The target is a Rieske (2Fe-2S) iron-sulfur domain protein from Betaproteobacteria.

Target sequence: MEDKETCACAAQAPVNAHRRRIFKIAAVGLMAGMGLQGRSAQAMETVPEELRHATGDRLVEDDAEGEPTPLKLGDLRVGKPLLAFPFDVASKKVRSETRLNKIVLLRLPEAELDAESKAVSAGGVLAFSAICTHMGCDIKTWMSSEKVFACFCHGSKFRPLDHGSVAGGPAPRPLPVLPLKLEGDELVIAGPFATPPGFTAQA

Starting nanobody, numbered sequentially along the chain: QVQLQESGGGLVQAGGSLRLSCAVSGITVSDANSYWYRQAPGKQRELVAIIFPTGSAFYADSAKGRFTISRDNTKNTVYLQMDNLKPEDTAVYYCNALKGDKRYWGQGTQVTVSS

Computed backbone of the complex, before any changes:
Amino acid sequence: MEDKETCACAAQAPVNAHRRRIFKIAAVGLMAGMGLQGRSAQAMETVPEELRHATGDRLVEDDAEGEPTPLKLGDLRVGKPLLAFPFDVASKKVRSETRLNKIVLLRLPEAELDAESKAVSAGGVLAFSAICTHMGCDIKTWMSSEKVFACFCHGSKFRPLDHGSVAGGPAPRPLPVLPLKLEGDELVIAGPFATPPGFTAQA
Amino acid sequence: QVQLQESGGGLVQAGGSLRLSCAVSGITVSDANSYWYRQAPGKQRELVAIIFPTGSAFYADSAKGRFTISRDNTKNTVYLQMDNLKPEDTAVYYCNALKGDKRYWGQGTQVTVSS
């Protein structure tokens, strides 16, 4: 239940650590102020503002060599996931300083997308945080027969066609959706991640 | 127990407006993806609108420009403002929330638009 407005750029440990220190003290006086125990939001890892992606960013492939090239719809093969990072058009910077910006893209035939997937997709391309919500492994495997992303670190599964909902395994929450749109033939980020990326720090 | 309770449906003339409410208990609505769906007689349930925790909203084509999804975090309530209603908007409207490893559904509220 700890405060968290803490920025964490590393894609590693949660910042929220609950200490189990229970004092058996009868003196209550107290603590008038309160500011401490409010509802604590879960102390999630957050991307520092200066590292966050923005609406209008393009996407570039994670392992591309040479100059960053914004991905176009035609660069994605149906059924083959692609890892990407946001690309700031104005500054020409790839926003890869934190793994929390890593994105998994999956192109499916548009006829396979339902309306809720279409509403946040670009030409059949769906996007999600690539960071498993269980413990932060990369999500990069699409199992087409089960229609899930699979994380083989601990067996978490997510449904891309149900806004990343958990289909099995230990992940405690959905894989965050990244809304996309198509501008011409380019993939464009249409909003923030629906929920914070990364695995959940303690509340 | 998580409960979603829709209200605000009813009979309205074509061209009119209604505001649906989805009162949520048992989860904090600002932590969930929230949705409105509708189902007309003899048809499949279809998406109307989405609002994410960030406040970003997205719409099915049939709703764009006429319907607005919103959320009041103080009241833990999701709304659907429906303007310029048409007879084809007649349906039972359902709210839905995705939080944690579960989806939660309301019981639905009937909207009937007469010509």
């Amino acid at each position: 239940m700890e405060d968290k407005e803490t920025c964490a750029c590393a894609a590693q440990a949660p910042v929220n650590a609950h200490r189990r220190r229970i004092f058996k003290i009868a003196a209550v006086g107290l603590m008038a102020g309160m500011g401490l125990q409010g509802r604590s939001a879960q102390a999630m890892e957050t991307v520092p503002e200066e590292l966050r992606h923005a609406t209008g960013d393009r996407l570039v492939e994670d392992d591309a060599e040479g100059e960053p090239t914004p991905l176009k719809l035609g660069d994605l093969r149906v059924g083959k996931p692609l890892l990407a990072f946001p690309f700031d058009v104005a500054s020409k910077k790839v926003r890869s300083e934190t793994r929390l910006n890593k994105i998994v893209l999956l192109r499916l035939p548009e006829a396979e997308l339902d309306a809720e997937s279409k509403a946040v997709s670009a030409g059949g391309v769906l996007a999600f945080s690539a960071i498993c919500t269980h413990m932060g492994c990369d999500i990069k495997t699409w199992m087409s027969s089960e229609k899930v992303f699979a994380c083989f670190c601990h067996g978490s599964k997510f449904r891309p066609l149900d806004h990343g909902s958990v289909a099995g395994g230990p992940a405690p929450r959905p894989l965050p959706v990244l809304p996309l749109k198509l501008e011409g033939d380019e993939l464009v980020i249409a909003g923030p991640f629906a929920t914070p990326p990364g695995f959940t720090a303690q509340a | 127990q998580v409960q979603l309770q829709e209200s605000g449906g009813g009979l309205v003339q074509a061209g009119g407006s209604l505001r649906l409410s989805c009162a949520v208990s048992g989860i904090t609505v600002s932590d969930a993806n929230s949705y409105w769906y509708r189902q007309a007689p003899g048809k499949q349930r279809e998406l109307v609108a989405i609002i994410f925790p960030t406040g970003s909203a997205f719409y099915a084509d049939s709703a764009k420009g006429r319907f607005t999804i919103s959320r009041d975090n103080t009241k833990n309530t999701v709304y659907l403002q429906m303007d310029n209603l048409k007879p084809e908007d007649t349906a039972v409207y359902y709210c839905n929330a995705l939080k944690g490893d579960k989806r939660y559904w309301g019981q639905g509220t009937q909207v009937t638009v007469s010509s």

Nothing here is measured: all structures and effects on binding are model predictions.

## Variant 1

F58V and D101N replace the binder's Phe58, a CDR2 residue lying against target Val120 and Pro179, and Asp101, in CDR3 against target Val166. Predicted affinity rises sharply, and this becomes the working design.

The pose shifts. Val58 keeps both contacts and adds target Ala119, while Asn101 has no steady partner. Binder Thr54 gains hydrogen bonds to the target backbone at Phe193 and Ala194, although binder Tyr35 and Phe52 lose target His163. The smaller valine may let CDR2 settle differently, but neither substitution is tested alone.

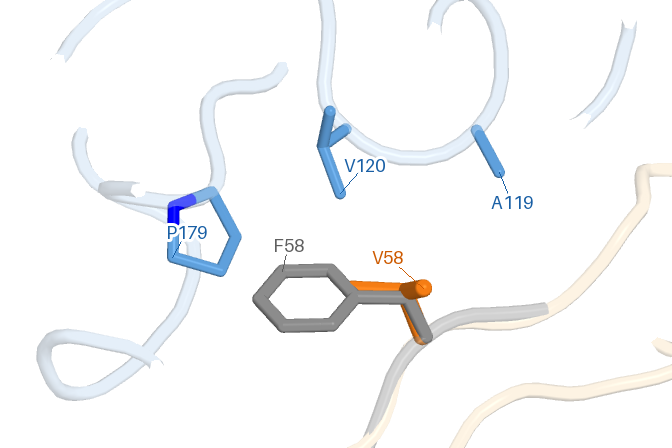
F58V near target Ala119, Val120 and Pro179, with the old binder overlaid on the new pose (old side chain gray, new orange, target blue). These views use one predicted model apiece and draw its polar contacts as dashes; the text goes by what most predictions agree on, which may be fewer bonds.

## Variant 2

I50V and F52I shrink two CDR2 side chains: Ile50 touches target Glu116, and Phe52 target Val120 and Ala194. G100M changes a CDR3 glycine without steady contacts. Predicted binding is much weaker, and the working design stays.

No reliable pose emerges. Isoleucine, which branches next to the backbone, may fit position 52 poorly.

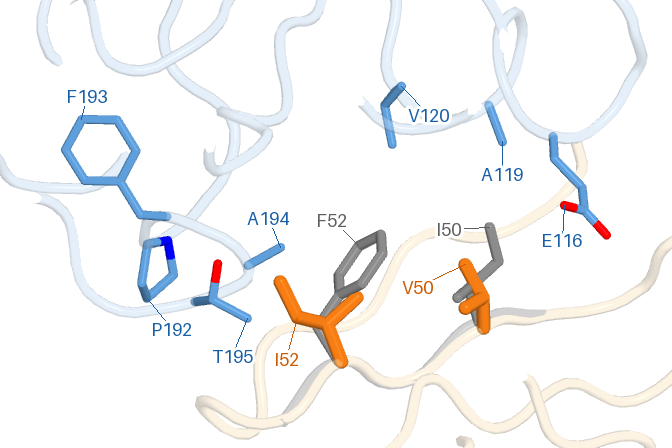
F52I and I50V overlaid on the earlier pose, near target Glu116, Val120 and Ala194.

## Variant 3

S56T alters CDR2's Ser56, which touches target Pro192 and hydrogen-bonds to its backbone. G100D and K102D change CDR3 residues lacking steady partners. The predicted effect is negative, so the variant is dropped.

In a shifted pose, Thr56 still touches target Pro192 but lacks the hydrogen bond. Neither aspartate finds a partner to compensate.

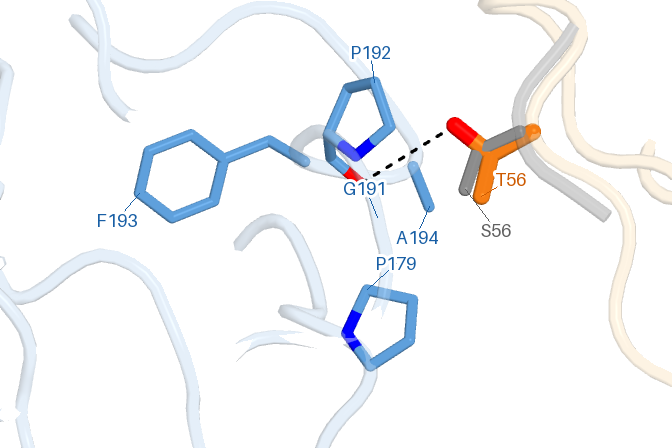
S56T near target Gly191, Pro192 and Phe193.

## Variant 4

Y35W enlarges CDR1's Tyr35, which rests on target Glu116. It comes with S30N, at a site without steady contact, and Y59H, at one grazing target Ala119. Predicted affinity falls steeply, and none is kept.

The binder cannot be placed confidently. Tryptophan's greater bulk and missing hydroxyl are possible causes.

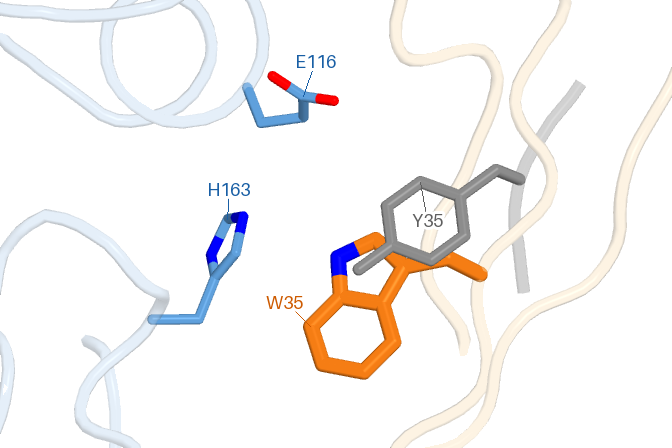
Y35W near target Glu116 and His163.

## Variant 5

P53I replaces the CDR2 proline lying against target Thr195, together with S30N in CDR1. The variant is predicted to bind far worse and is set aside.

Its pose is uncertain. Proline restricts the backbone, so losing it may loosen a loop that carries several contacts.

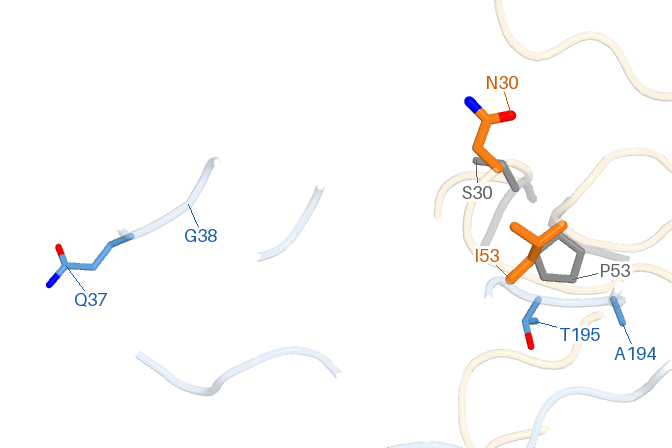
P53I and S30N, with target Gln37, Gly38, Ala194 and Thr195.

## Variant 6

D31T changes a CDR1 residue without steady contacts, and S56L replaces the serine bonded to the backbone of target Pro192. Predicted affinity decreases greatly, leaving the working design unchanged.

The binder docks differently, with Leu56 against target Pro179 and Pro192 and Thr31 unengaged. The added nonpolar contact apparently does not offset the altered pose and lost hydrogen bond.

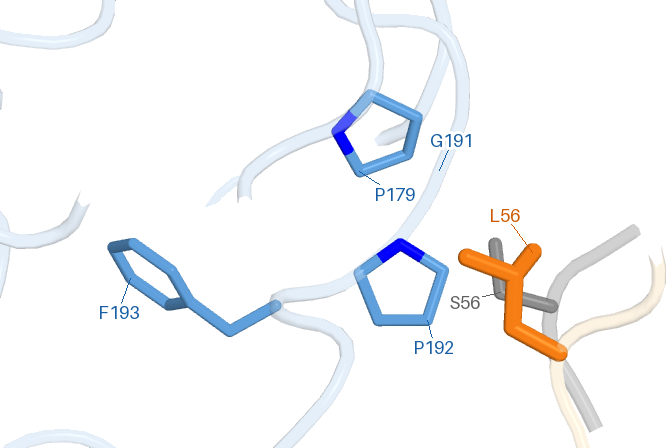
S56L near target Pro179 and Pro192.

## Variant 7

R103K changes the CDR3 arginine that forms a salt bridge with target Glu116. G26W and N101F add aromatics where the binder has no steady contact. The predicted effect is strongly negative, and all three are discarded.

No dependable pose results. Lysine keeps the charge but lacks arginine's broad hydrogen-bonding group; either bulky ring could also be responsible.

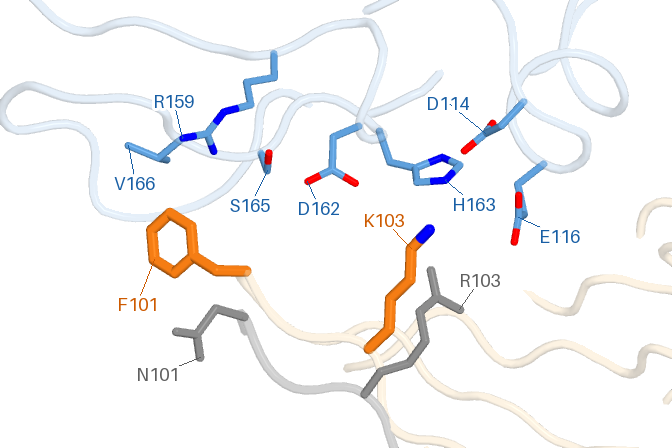
R103K and N101F near target Glu116, Asp162, Ser165 and Val166.

## Variant 8

S30N and D31L change CDR1 residues without steady partners, while I50R replaces the isoleucine against target Glu116. Predicted binding weakens greatly, and the working design stands.

The model finds no convincing placement. Arginine could in principle pair with the glutamate, but may be too long for this site.

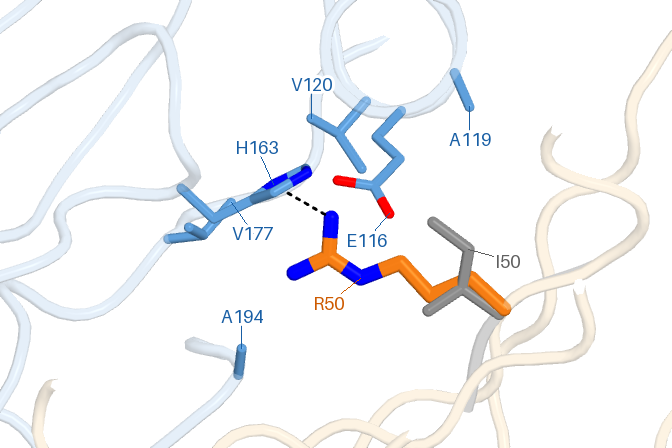
I50R near target Glu116, Val120 and His163.

## Variant 9

Y35R replaces the tyrosine on target Glu116. In CDR3, L98F enlarges a leucine brushing target His163, and Y104N changes a residue without steady contacts. Predicted affinity falls a long way, so the set is dropped.

The pose is unresolved. As in variant 8, offering the glutamate another positive charge does not suffice.

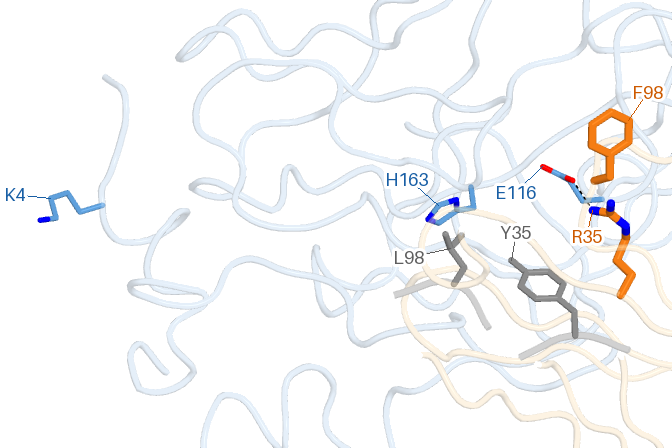
Y35R and L98F, with target Glu116 and His163.

## Variant 10

F52L replaces the ring against target Val120 and Ala194. T54S trims Thr54, which touches target Ala194 through Pro196 and bonds to the backbone at Phe193 and Ala194. K102D reverses an unpartnered CDR3 charge. Predicted affinity increases, and all three enter the working design.

The pose shifts, setting Leu52 against target Pro179 and Ala194. Ser54 touches target Pro192 and Ala194, keeping the backbone-to-backbone bond with the latter, while Asp102 stays unengaged. Binder Pro53 gains target Ala194 and binder Asn101 bonds to the target Val166 backbone, but binder Ser56 loses its hydrogen bond and Val58 leaves target Val120. Smaller side chains may suit this proline-rich surface.

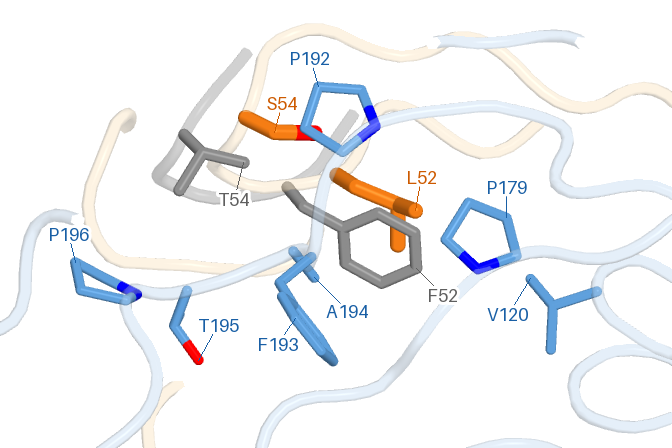
T54S and F52L near target Pro179, Pro192 and Ala194.

## Variant 11

L52I, L98I and N101D alter binder residues that contact, respectively, target Pro179 and Ala194, His163, and the Val166 backbone. This variant is predicted to bind much worse and is not retained.

Although sizes hardly change, no trustworthy pose remains. Isoleucine at 52 again accompanies a loss, and aspartate cannot donate a side-chain hydrogen bond as asparagine can.

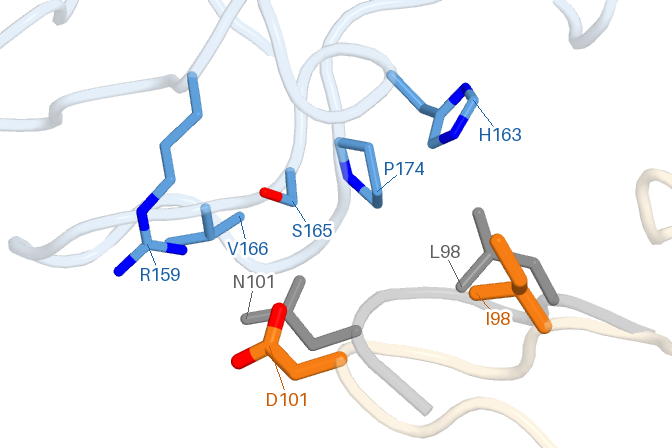
N101D and L98I overlaid on the earlier pose, near target His163, Ser165 and Val166.

## Variant 12

N33Y enlarges a CDR1 asparagine grazing target His163, and P53M replaces the proline on target Ala194 and Thr195. Predicted affinity decreases sharply; the working design holds.

The placement is unreliable. A second loss involving binder Pro53 suggests its rigidity matters, though the tyrosine may contribute.

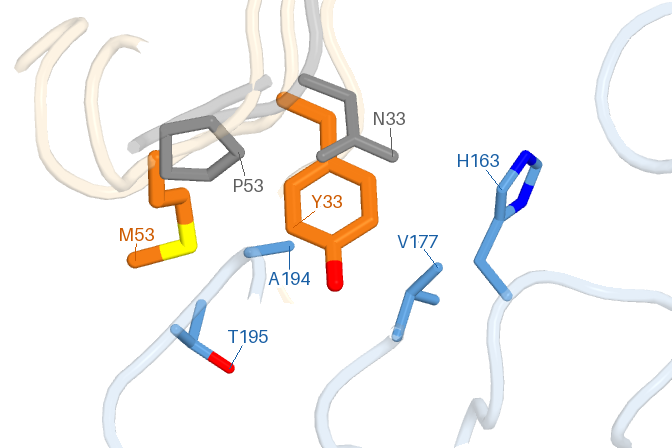
P53M and N33Y near target His163, Val177, Ala194 and Thr195.

## Variant 13

N33R, S56M and G100D change binder residues that only skim the target, at His163, at Gly191 and Pro192, and at Pro174, respectively. The predicted effect is heavily negative, and none is adopted.

With no settled pose, contacts cannot explain the loss.

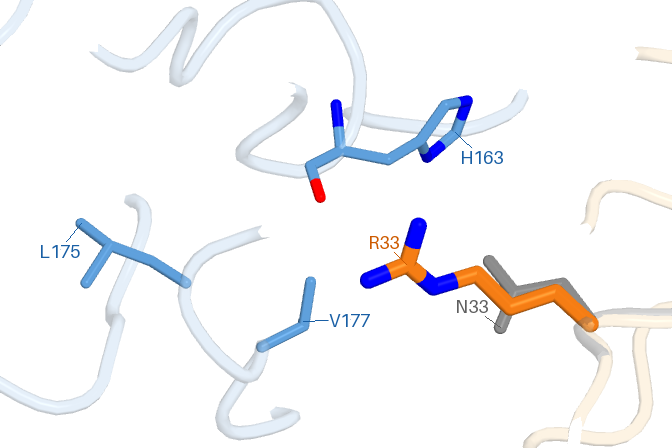
N33R overlaid on the earlier pose, near target His163, Leu175 and Val177.

## Variant 14

Y35V replaces a tyrosine now hydrogen-bonded to target Glu116. R103K changes the arginine that pairs with that glutamate and bonds to target His163, and S56G removes a side chain skimming target Gly191 and Pro192. Predicted binding is far weaker, so the working design is kept.

In the shifted pose, Val35 still touches the glutamate and Lys103 keeps the salt bridge, but both hydrogen bonds disappear, and Gly56 has no steady contact. Charge pairing alone seems insufficient.

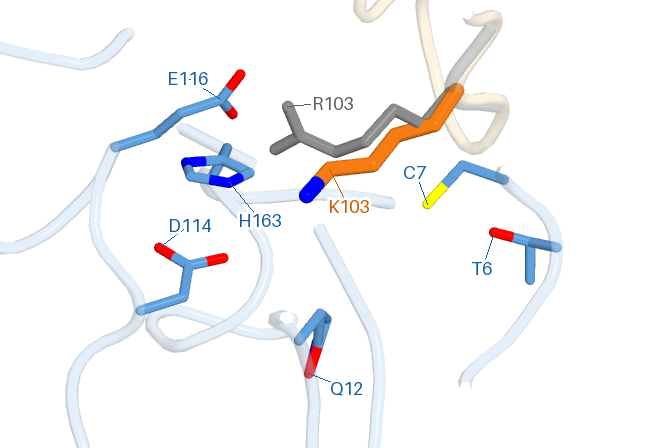
R103K near target Asp114, Glu116 and His163, with the old binder overlaid on the new pose.

## Variant 15

N33F replaces the asparagine grazing target His163. S56T changes the serine near target Gly191 and Pro192, and A57I its unengaged CDR2 neighbor. Predicted affinity rises, making this the working design.

Phe33 lies against target Val177 and Ala194, while Thr56 makes only glancing contacts and Ile57 no steady ones. Binder Tyr35 gains a hydrogen bond to target His163 as binder Arg103 loses its own, and binder Asn101 adds target Ser165. The ring covering a nonpolar patch is the likeliest benefit, though it is not isolated.

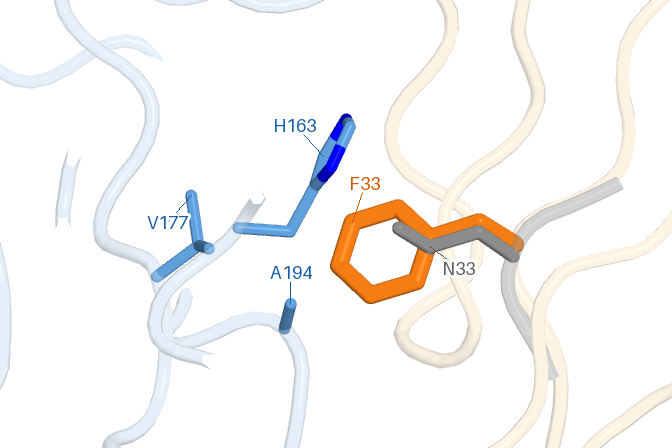
N33F near target His163, Val177 and Ala194.

## Variant 16

Y35N replaces the tyrosine bonded to target Glu116 and His163. V58H changes the valine on target Ala119, and N101E the asparagine at target Ser165 and Val166. Predicted affinity falls markedly, and the variant is discarded.

Asn35 holds only the glutamate, and Glu101 loses the backbone bond to target Val166. His58 bonds to the target Ala119 backbone and other CDR2 residues gain contacts, but these apparently cannot make up the losses.

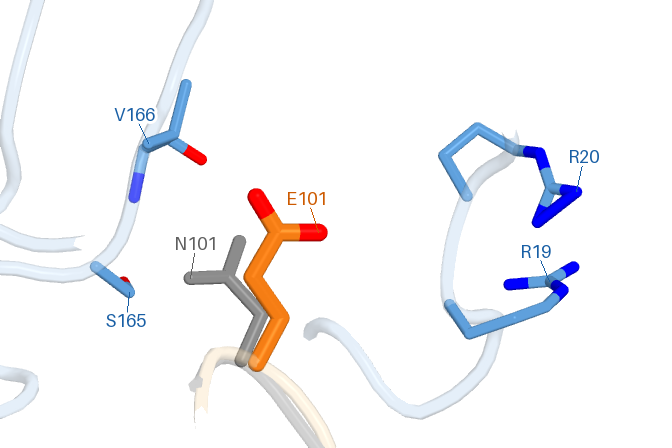
N101E with target Arg19, Arg20, Ser165 and Val166, the old binder overlaid on the new pose.

## Variant 17

F33L replaces the ring on target Val177 and Ala194, S54H the serine at target Pro192 and Ala194, and T56V a threonine with glancing contacts. The predicted effect is strongly negative; the working design stays.

Leu33 merely brushes target His163, and Val56 remains peripheral. His54 keeps both neighbors but loses the backbone bond, while binder Leu52 and Pro53 lose target Ala194 and Thr195, respectively. Leucine seems too short to reach the patch, and histidine may push CDR2 outward.

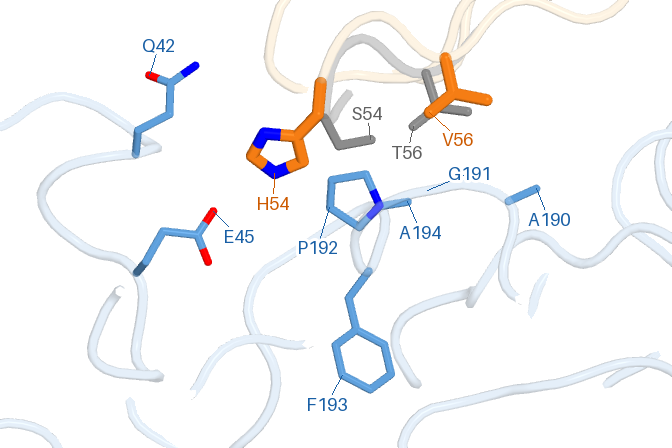
S54H and T56V near target Gly191, Pro192 and Ala194.

## Variant 18

L52F, I57A and N101D restore starting residues. Binder Leu52 touches target Pro179 and Ala194, Ile57 has no steady partner, and Asn101 touches target Ser165 and bonds to the Val166 backbone. Predicted binding is weaker, and the reversions are dropped.

Phe52 adds target Val120, but the pose shifts and binder Tyr35 loses both hydrogen bonds. Binder Ser54 leaves target Pro192, and Asp101 keeps only target Ser165. The lost bonds probably outweigh the extra packing.

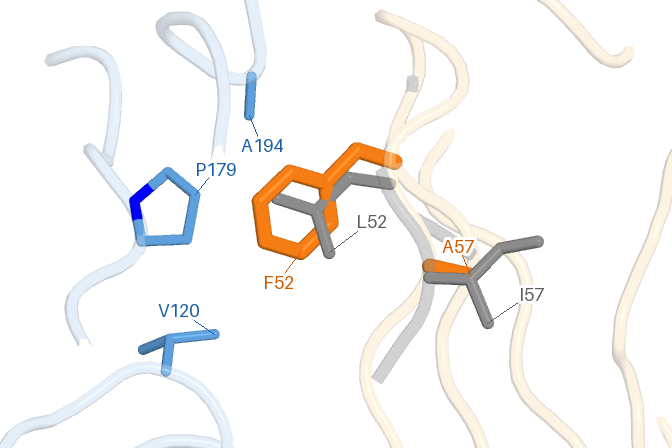
L52F and I57A near target Val120, Pro179 and Ala194.

## Final design and lessons

Variant 15 is the best overall, carrying N33F, F52L, T54S, S56T, A57I, F58V, D101N and K102D. It is predicted to bind far better than the start, with a confidently modelled interface.

Final sequence: QVQLQESGGGLVQAGGSLRLSCAVSGITVSDAFSYWYRQAPGKQRELVAIILPSGTIVYADSAKGRFTISRDNTKNTVYLQMDNLKPEDTAVYYCNALKGNDRYWGQGTQVTVSS

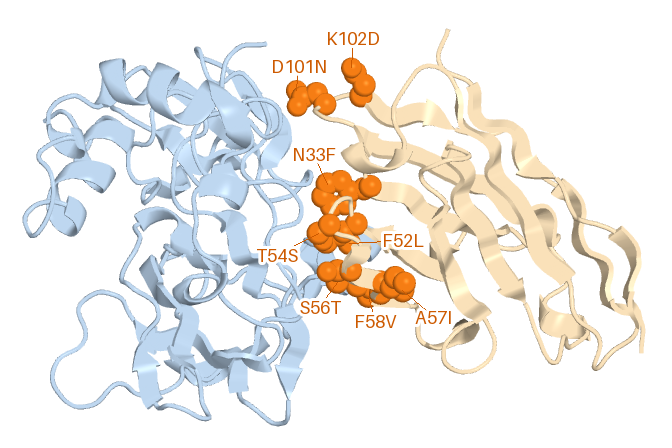
The final complex, with the target pale blue, the binder pale orange and side chains differing from the start as orange spheres.

Substitutions always came in groups, so individual preferences are inferred. Around target Glu116, the predictions favor a polar network: hydrogen bonds from binder Tyr35 and framework Tyr37, and a salt bridge from Arg103, with Leu47 packed alongside. Binder Tyr35 and Leu98 also engage target His163, and a neutral Asn101 bonds to the target Val166 backbone.

Across target Val177, Pro179 and Pro192 through Thr195, they favor closely fitted side chains: the binder's aromatic Phe33, nonpolar Leu52, rigid Pro53 and small Ser54, whose backbone bonds to target Ala194. Compact binder Val58 covers target Ala119.

The predictions argue against replacing binder Tyr35, Pro53 or Arg103, and against isoleucine at 52, bulk at 54 or 56, or an acid at 101. Added packing tends not to pay when existing hydrogen bonds are lost with it.